An exposed helix that carries acidic and hydrophobic side chains next to one another poses a chemical problem: a binder must cover the greasy surface without stranding the charges away from water. The target here, a two-component sensor histidine kinase protein, presents such a helix beside a nonpolar loop. The binder is a nanobody, whose loops CDR1, CDR2 and CDR3 extend from a supporting framework.

Target sequence: MPLLLIVDDEVDITDTYSMLLELHGYRVITACHGADALDKARQHWPDLVISDCMMPVMNGLELCAALRRLPGGAQLPVILCSGAPERHDLSQSSHNLFLRKPVFFDRLLEEIGRLLPGRP

Starting binder: EVQLVESGGGLVQAGGSLRLSCAASGFTFSLYVDYWYRQAPGKQRVVVASIANNGNTRYSNSVKGRFTISRDNAKNTVYLQMNSLKPEDTAVYYCARFYLKGGLLEAHWGQGTQVTVSS

This is the structural model for those sequences.
């Protein structure tokens, strides 16, 4: 089963999505901000990351840049989610997909499936 | 039309037990997670425990080993068994259901039930 890392500073959001995605055949680990996510990714390398952009300590853009510097990070699919429109930043080019909130769960499932082309 | 009604709160001595109930009605959604939250005086509302509609559970560290969340699907009722209660557990306890409506996450909250733990 693919391993997803969900990063959001709202615990009820991450718990809810984690439990819903597990019902759809994924393993899920959660993190409360970018630094927490980076630590957890080092311990259990995920197959895909879904992160909010706006978080304390380390935001989603900083997290994506940090993940890209780790072994295997260049190939790691990263989805960023935000309530604000996607801005043109240098770090914007390093994520695989940007989703503007509200994000429909069916849309999220579809995009996860598209970015996870299957594992050997 | 949707409703969550909590009951079972009250005054209890430290070390005692209470069982909270949350009766749900009017929900037709197949994917959801039920929560117990609490709000101590002057503090933010925080998650205590959660249970998915498949029975999977999670707990905050402050209540792990003392509280048990469960659900009776036939009665559409969520429970919180609270054991070894401490004065710091004093709060208004809320149940909530987070569910997908039209593919978007929505939440409905109960009115709350007071739990007071005396030293």
């Amino acid at each position: 089963m693919p391993l997803l890392l969900i990063v959001d500073d709202e615990v009820d959001i991450t718990d809810t999505y984690s439990m819903l995605l597990e019902l759809h055949g994924y393993r899920v680990i959660t993190a409360c901000h970018g630094a927490d996510a980076l630590d957890k990714a080092r311990q259990h390398w995920p197959d895909l990351v879904i992160s909010d952009c706006m978080m304390p300590v380390m935001n989603g853009l900083e997290l994506c840049a940090a993940l890209r510097r780790l072994p295997g990070g260049a190939q790691l699919p990263v989805i960023l989610c935000s309530g604000a429109p996607e801005r043109h930043d240098l770090s914007q080019s390093s994520h695989n997909l940007f989703l503007r909130k509200p994000v429909f769960f069916d849309r999220l499932l579809e995009e996860i499936g598209r970015l996870l082309p299957g594992r050997p | 039309e949707v409703q969550l009604v909590e009951s079972g709160g009250g005054l209890v001595q430290a070390g005692g037990s209470l069982r909270l109930s949350c009766a749900a009605s009017g929900f037709t959604f197949s994917l959801y997670v039920d929560y117990w939250y609490r709000q101590a005086p002057g503090k933010q509302r925080v998650v205590v425990a959660s249970i998915a509609n498949n029975g999977n559970t999670r707990y905050s560290n402050s209540v792990k080993g003392r509280f048990t969340i469960s659900r009776d699907n036939a009665k559409n009722t969520v429970y919180l068994q609270m054991n070894s209660l401490k004065p710091e557990d004093t709060a208004v306890y809320y149940c909530a259901r987070f569910y997908l409506k039209g593919g978007l996450l929505e939440a409905h909250w109960g009115q709350g039930t007071q739990v007071t733990v005396s030293s």

All structures and binding outcomes are computational predictions for each variant, not measurements. Each trial makes one or more swaps in the parent sequence, the best design so far.

Trial 1 makes F29->S + F98->N. In CDR1, F29 has no steady target contact, while F98 in CDR3 rests against target D12. Note that the pair is expected to leave the complex about as strong as before. N98 hydrogen bonds to target T16, binder L31 gains target H24, and binder L100 loses target L20. These gains and losses may cancel.

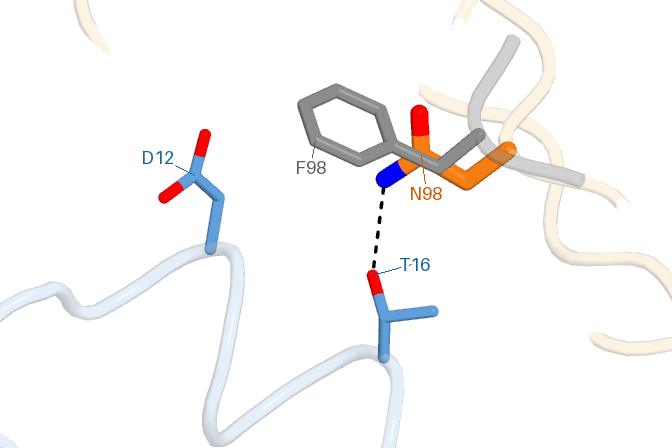
F98->N beside target D12 and T16, with the old side chain gray, the new one orange and target residues blue. These views use one predicted model apiece and draw its polar contacts as dashes; only those that persist from model to model count as bonds in the text.

Trial 2 replaces the same ring on target D12 through F98->H. It would seem that this leaves predicted affinity about where it was. Histidine keeps the packing and adds a hydrogen bond to target T16, which perhaps only repays the cost of removing water from polar groups. The parent sequence stands.

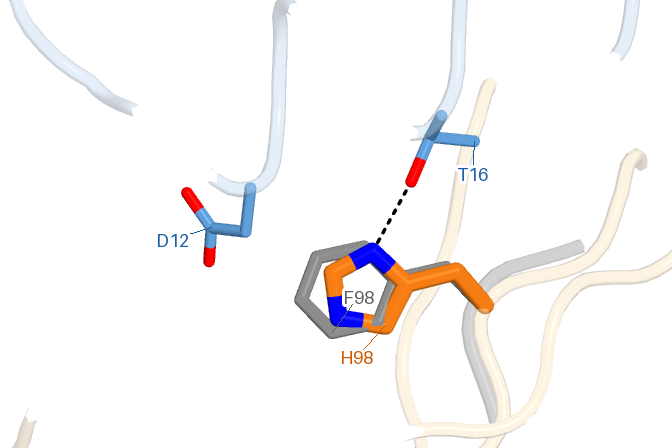
F98->H with target D12 and T16.

Trial 3 makes A107->R at a CDR3 position with no lasting target contact. The variant's predicted affinity increases, and it becomes the parent sequence. R107 forms a salt bridge with target D12; binder F98 gains target I13, while binder Y37 stops packing against D12. The long, positive side chain probably helps by reaching a carboxylate that alanine cannot.

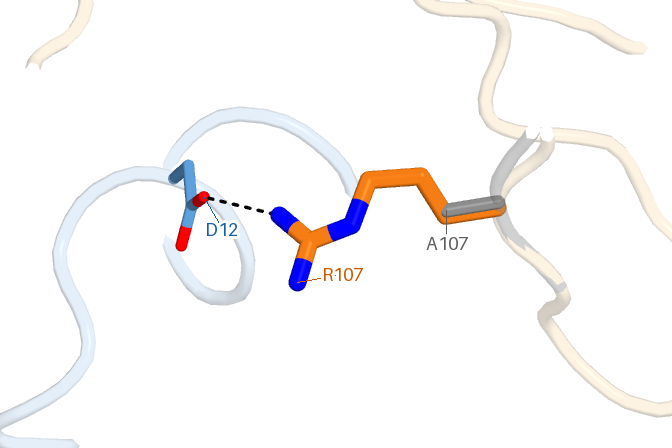
A107->R with target D12.

Trial 4 combines N53->I + L104->N. N53 in CDR2 grazes target L23, and L104 in CDR3 lies against target P102 and F104. These swaps are expected to weaken the complex. I53 now packs against L23, while N104 keeps F104 but loses P102. A polar amide may suit that nonpolar loop poorly, although either swap could be responsible.

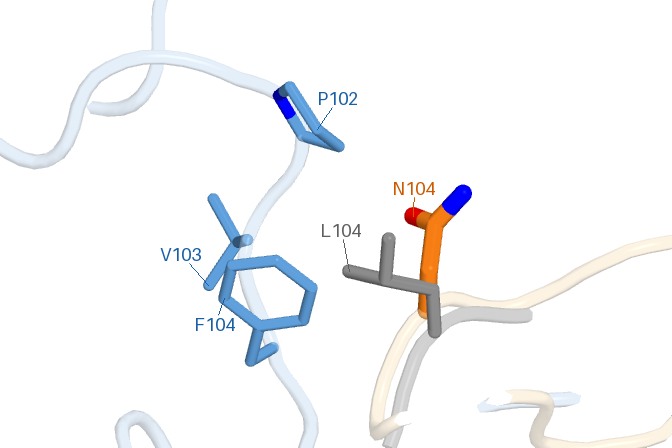
L104->N with target P102, V103 and F104.

Trial 5 makes Y35->D in CDR1. The tyrosine packs against target D12 and hydrogen bonds to its backbone and to target T16. The swap would seem to leave modelled affinity lower. D35 only brushes T16, and binder F98 loses D12, though other packing appears nearby. Aspartate is probably too short to preserve the hydrogen bonds, and it brings negative charge toward an acidic helix.

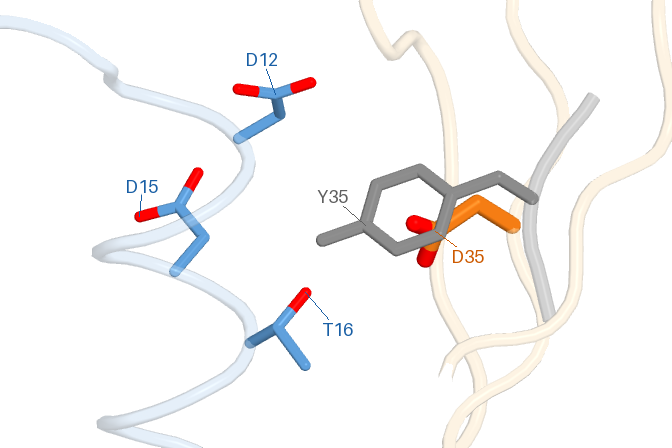
Y35->D with target D12, D15 and T16.

Trial 6 pairs A52->F + L105->I. A52 in CDR2 touches target M19, and L105 in CDR3 sits against target T16 and Y17. The variant's computed affinity decreases sharply. F52 spans target D15 and M19, and I105 adds target L20, but binder N54 loses target L23 and binder F98 loses target I13. The bulky ring or the altered branching may disturb how the surfaces meet.

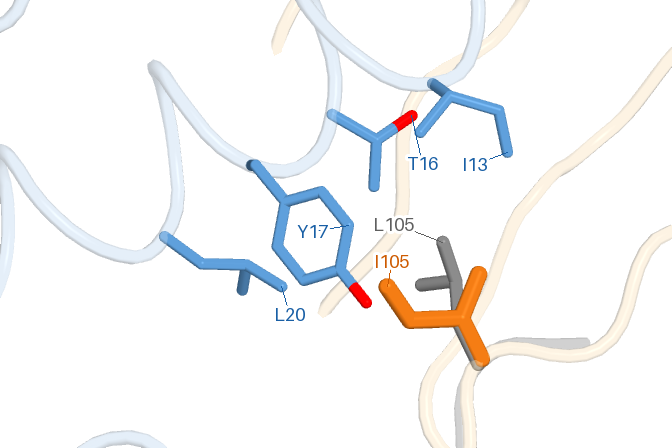
L105->I with target I13, T16, Y17 and L20.

Trial 7 makes L104->A, shortening the leucine that covers target P102 and F104. Note that the strength of the complex is expected to stay about the same. Alanine still touches F104, and binder Y37 regains packing on target D12. The contact with P102 thus appears dispensable, but the parent sequence keeps its leucine.

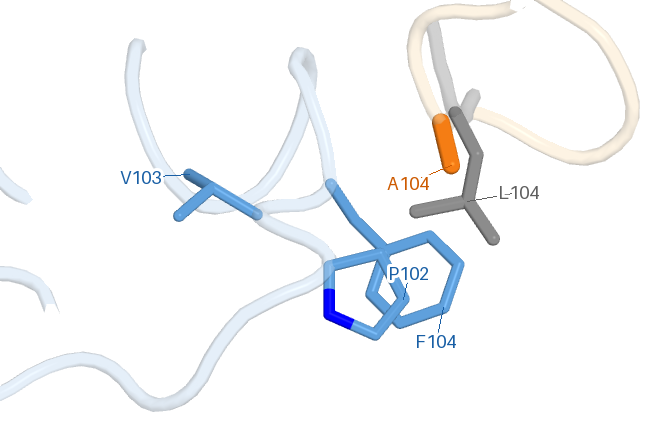
L104->A with target P102, V103 and F104.

Trial 8 makes L105->H, replacing the leucine against target T16 and Y17. It would seem that this leaves predicted affinity far lower. Histidine hydrogen bonds to target D8 and lies among target I13, Y17, K101 and V103. Its neighbors rearrange: binder L104 changes partners, and binder G103 loses its backbone hydrogen bond to target F105. Accommodating the polar ring probably pulls CDR3 out of its favored position.

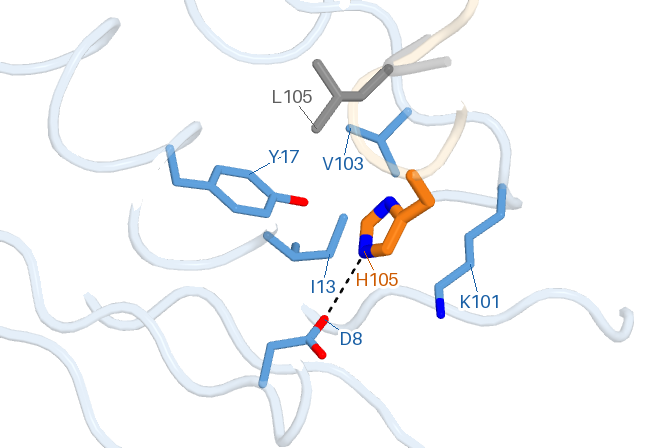
L105->H with target D8, I13, Y17, K101 and V103, the old binder overlaid on the new pose.

Trial 9 combines V33->M + N56->R. V33 in CDR1 contacts target T16 and M19, while N56 in CDR2 scarcely reaches target M19 and E22. The variant's modelled affinity increases, and both swaps enter the parent sequence. M33 extends its packing to target D15, and R56 forms a salt bridge with E22, although binder N54 and R58 give up some contacts. Added packing, charge pairing or both could explain the gain.

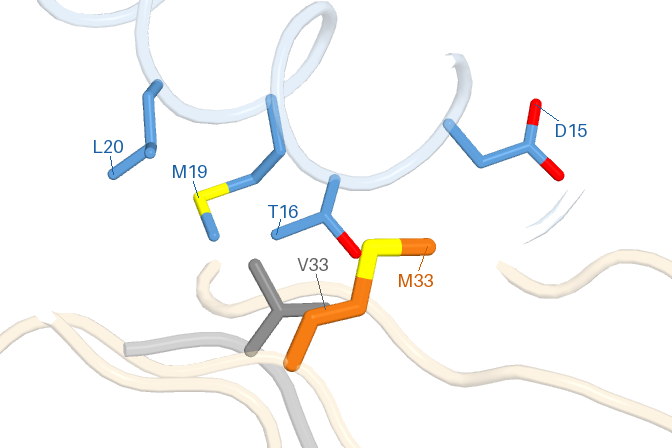
V33->M with target D15, T16, M19 and L20.

Trial 10 makes F98->T + G103->F. F98 now covers target D12, I13 and T16, and G103 in CDR3 bonds backbone to backbone with target F105. The pair is expected to weaken the complex greatly. The model finds no reliable placement for the binder, so new contacts cannot be read. Losing the ring at 98 or glycine's backbone freedom at 103 may be the cause.

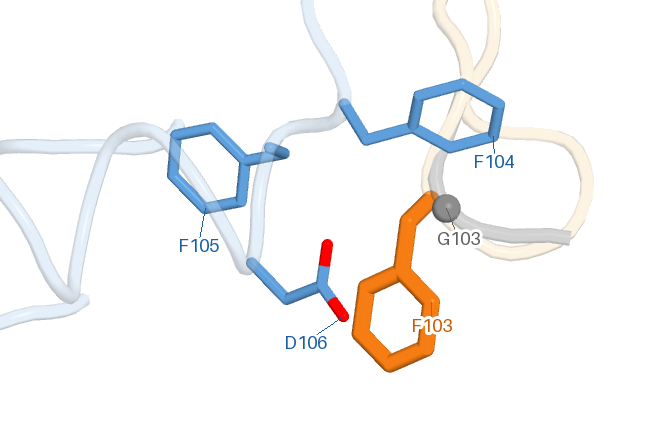
G103->F with target F104, F105 and D106.

Trial 11 makes Y32->M + L100->I. Y32 in CDR1 skims target M19, and L100 in CDR3 packs against target L20 and F105. These swaps would seem to leave computed affinity lower. M32 remains marginal and binder N53 gains M19, but I100 hardly reaches either of leucine's partners. Branching nearer the backbone plausibly loosens that fit, though the swap at 32 may contribute.

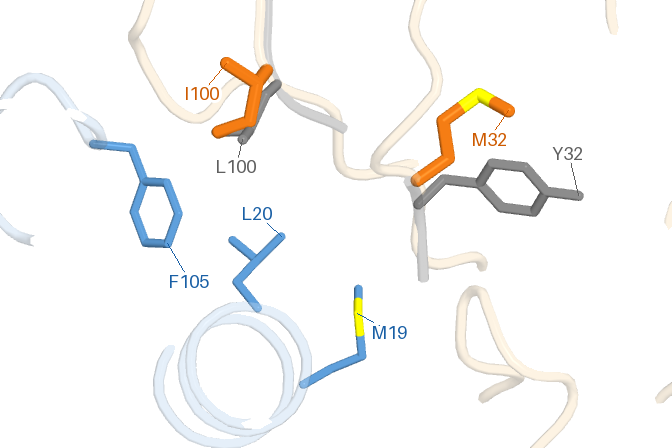
L100->I and Y32->M with target M19, L20 and F105.

Trial 12 pairs N53->L + L105->K. N53 lightly touches target M19, while L105 rests on target T16 and Y17. The variant's predicted affinity decreases steeply, and no trustworthy pose emerges. Burying a charge in leucine's place is a likely cost, consistent with the histidine result, but its effect is not separated from that of L53.

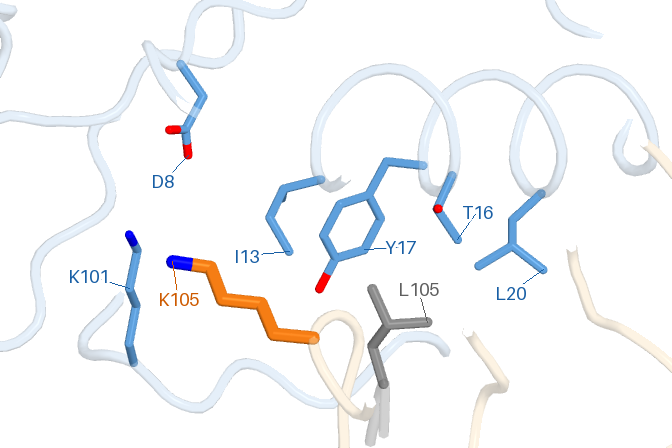
L105->K overlaid on the earlier pose, with target D8, I13, T16, Y17, L20 and K101.

Trial 13 makes L31->I in CDR1, where leucine contacts target L20 and L23. Note that this swap is expected to strengthen the complex, so it joins the parent sequence. I31 retains only L23, and the contacts therefore do not explain the gain. Isoleucine's more restricted shape might steady the loop.

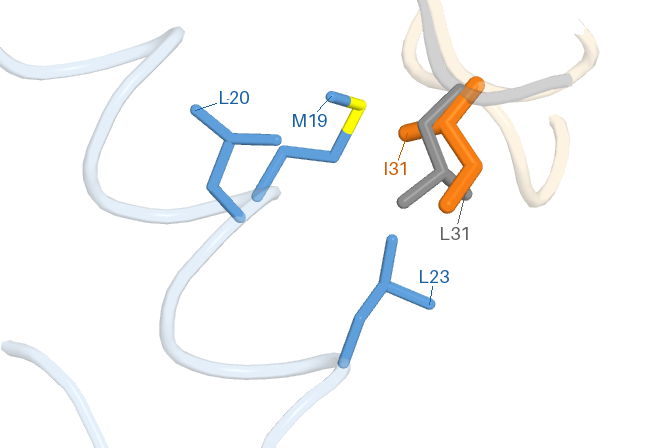
L31->I with target M19, L20 and L23.

Trial 14 makes N53->F, at an asparagine that now packs against target M19. It would seem that predicted affinity stays about where it was. The ring reaches both M19 and target L23, while binder M33 loses target T16. Extra coverage here may be offset by looser packing nearby, and the swap is not kept.

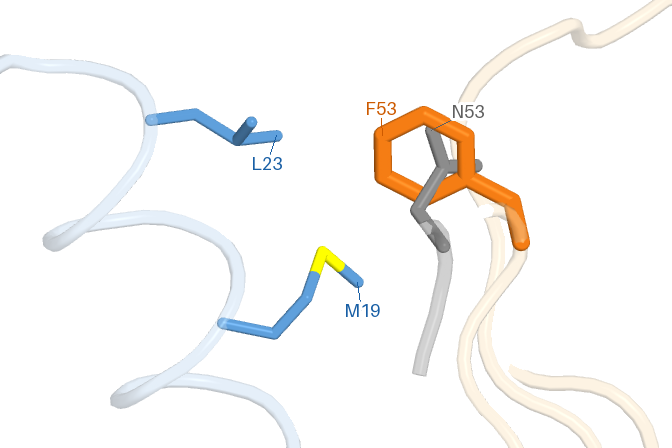
N53->F with target M19 and L23.

Trial 15 makes R58->N in CDR2, replacing an arginine that lies against target D15 and forms a salt bridge with it. The variant's computed affinity is roughly maintained, and the parent sequence stands. N58 makes only glancing contact with D15. The bridge apparently contributes little, perhaps because water can satisfy these charges nearly as well.

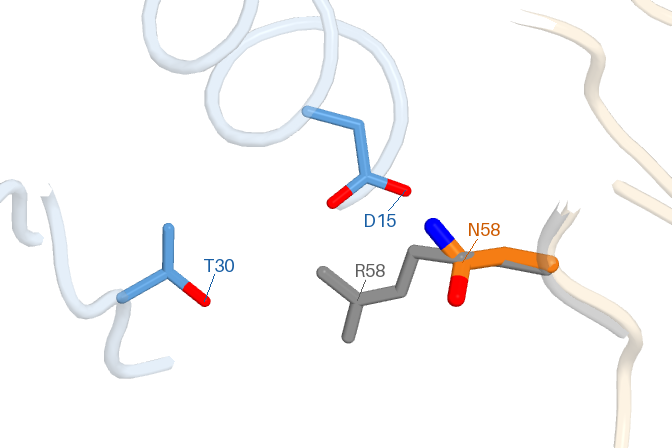
R58->N with target D15 and T30.

Trial 16 combines R56->Y + L105->D. R56 pairs with target E22, and L105 covers target T16 and Y17. The swaps are expected to weaken the complex severely. The binder shifts, leaving Y56 grazing target M19 and D105 only faintly touching target I13, K101 and P102; binder M33 and F98 lose packing too. The broken salt bridge and a carboxylate in place of leucine are both plausible causes.

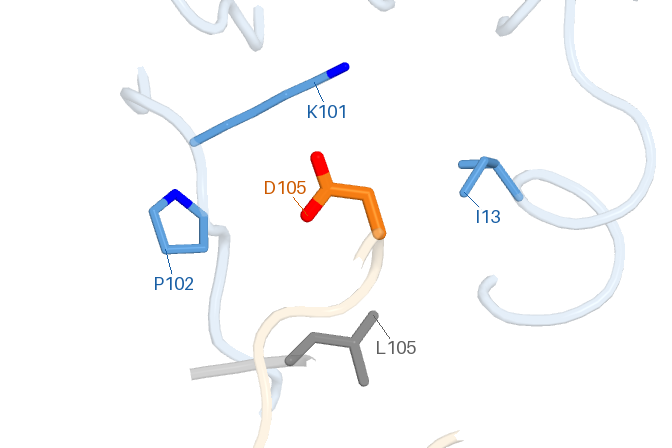
L105->D with target I13, K101 and P102, the old binder overlaid on the new pose.

Trial 17 makes M33->V + F98->P. M33 lies across target D15, T16 and M19, and F98 across target D12, I13 and T16. The pair would seem to leave modelled affinity far lower, and the binder cannot be placed with confidence. Since earlier designs accommodate valine at 33, suspicion falls on proline, which removes the aromatic ring and constrains the backbone, although it is not tested alone.

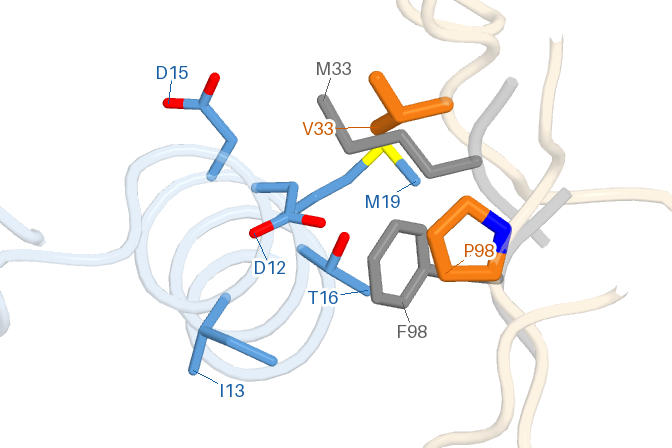
M33->V and F98->P with target D12, I13, D15, T16 and M19.

Trial 18 makes A52->M, lengthening the side chain that touches target M19. The variant's predicted affinity decreases. M52 still contacts M19, but binder framework residue V47 loses target V11. Together with trial 6, this suggests limited room at 52, where extra bulk may tilt the binder.

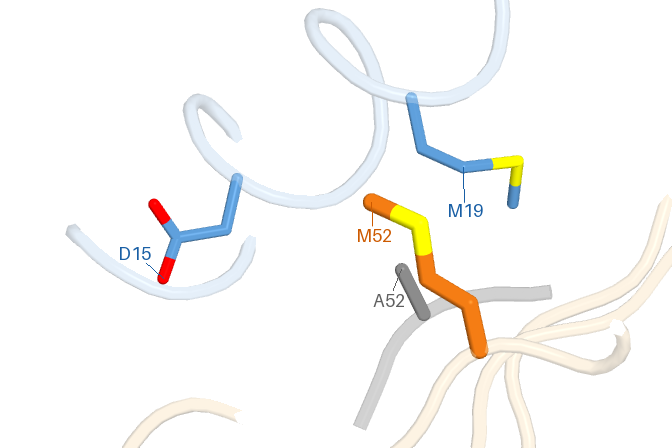
A52->M with target D15 and M19.

Trial 19 makes G102->F in CDR3, where glycine just brushes target F104. Note that the swap is expected to leave the complex essentially unchanged in strength. The phenylalanine likewise makes little contact, probably because it points away from the target, and it is not carried forward.

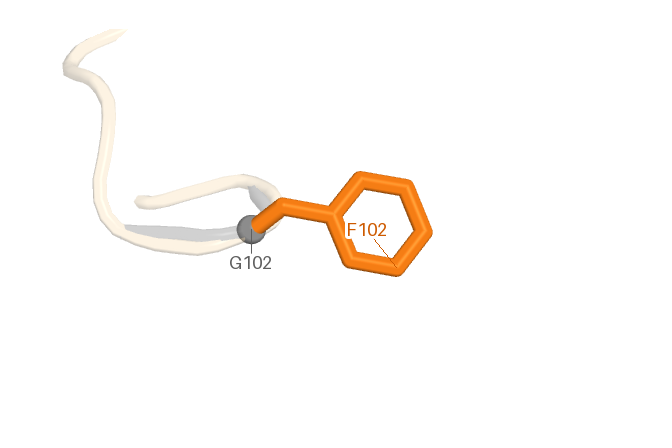
G102->F, with no target residue near enough to draw.

The best design overall carries L31->I + V33->M + N56->R + A107->R. It is predicted to bind far better than the starting nanobody, and its interface is modelled with confidence.

Final binder: EVQLVESGGGLVQAGGSLRLSCAASGFTFSIYMDYWYRQAPGKQRVVVASIANNGRTRYSNSVKGRFTISRDNAKNTVYLQMNSLKPEDTAVYYCARFYLKGGLLERHWGQGTQVTVSS

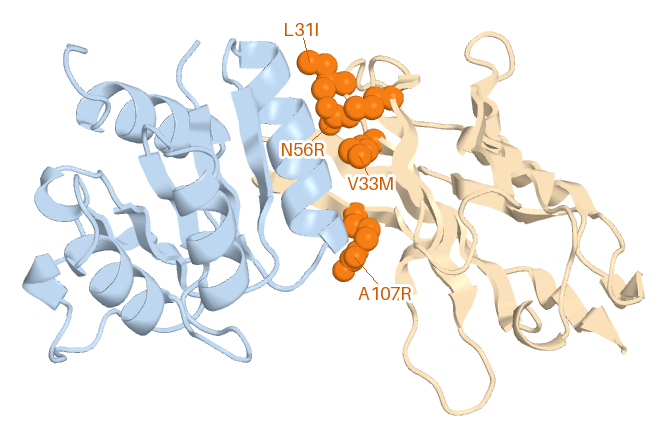
The final complex, with the target pale blue, the binder pale orange and side chains that differ from the start as orange spheres.

The predictions favor a binder that pairs the helix's acids with long, positive side chains while fitting closely over the surface between them. Arginine at 107 meets target D12, and arginine at 56 meets target E22, though the latter's benefit is seen only together with methionine at 33, which covers target D15, T16 and M19. The salt bridge from binder R58 matters less. Tyrosine at 35 supplies hydrogen bonds to target D12 and T16, supported by framework Y37 and V47 around D12, and isoleucine is preferred to leucine at 31, beside target L23.

In CDR3, the favored arrangement has leucine at 105 against target T16 and Y17, leucine at 100 against target L20 and F105, and glycine at 103 bonding to the target backbone. Phenylalanine serves at 98, although histidine and asparagine are tolerated in the starting design. Binder positions 53 and 102 accept phenylalanine, and 104 accepts alanine, without predicted gain. The predictions argue against aspartate at 35, bulk at 52 and, above all, polar or charged side chains at 105. Threonine or proline at 98, isoleucine at 100 and phenylalanine at 103 also warrant caution, though each is tested only alongside another swap.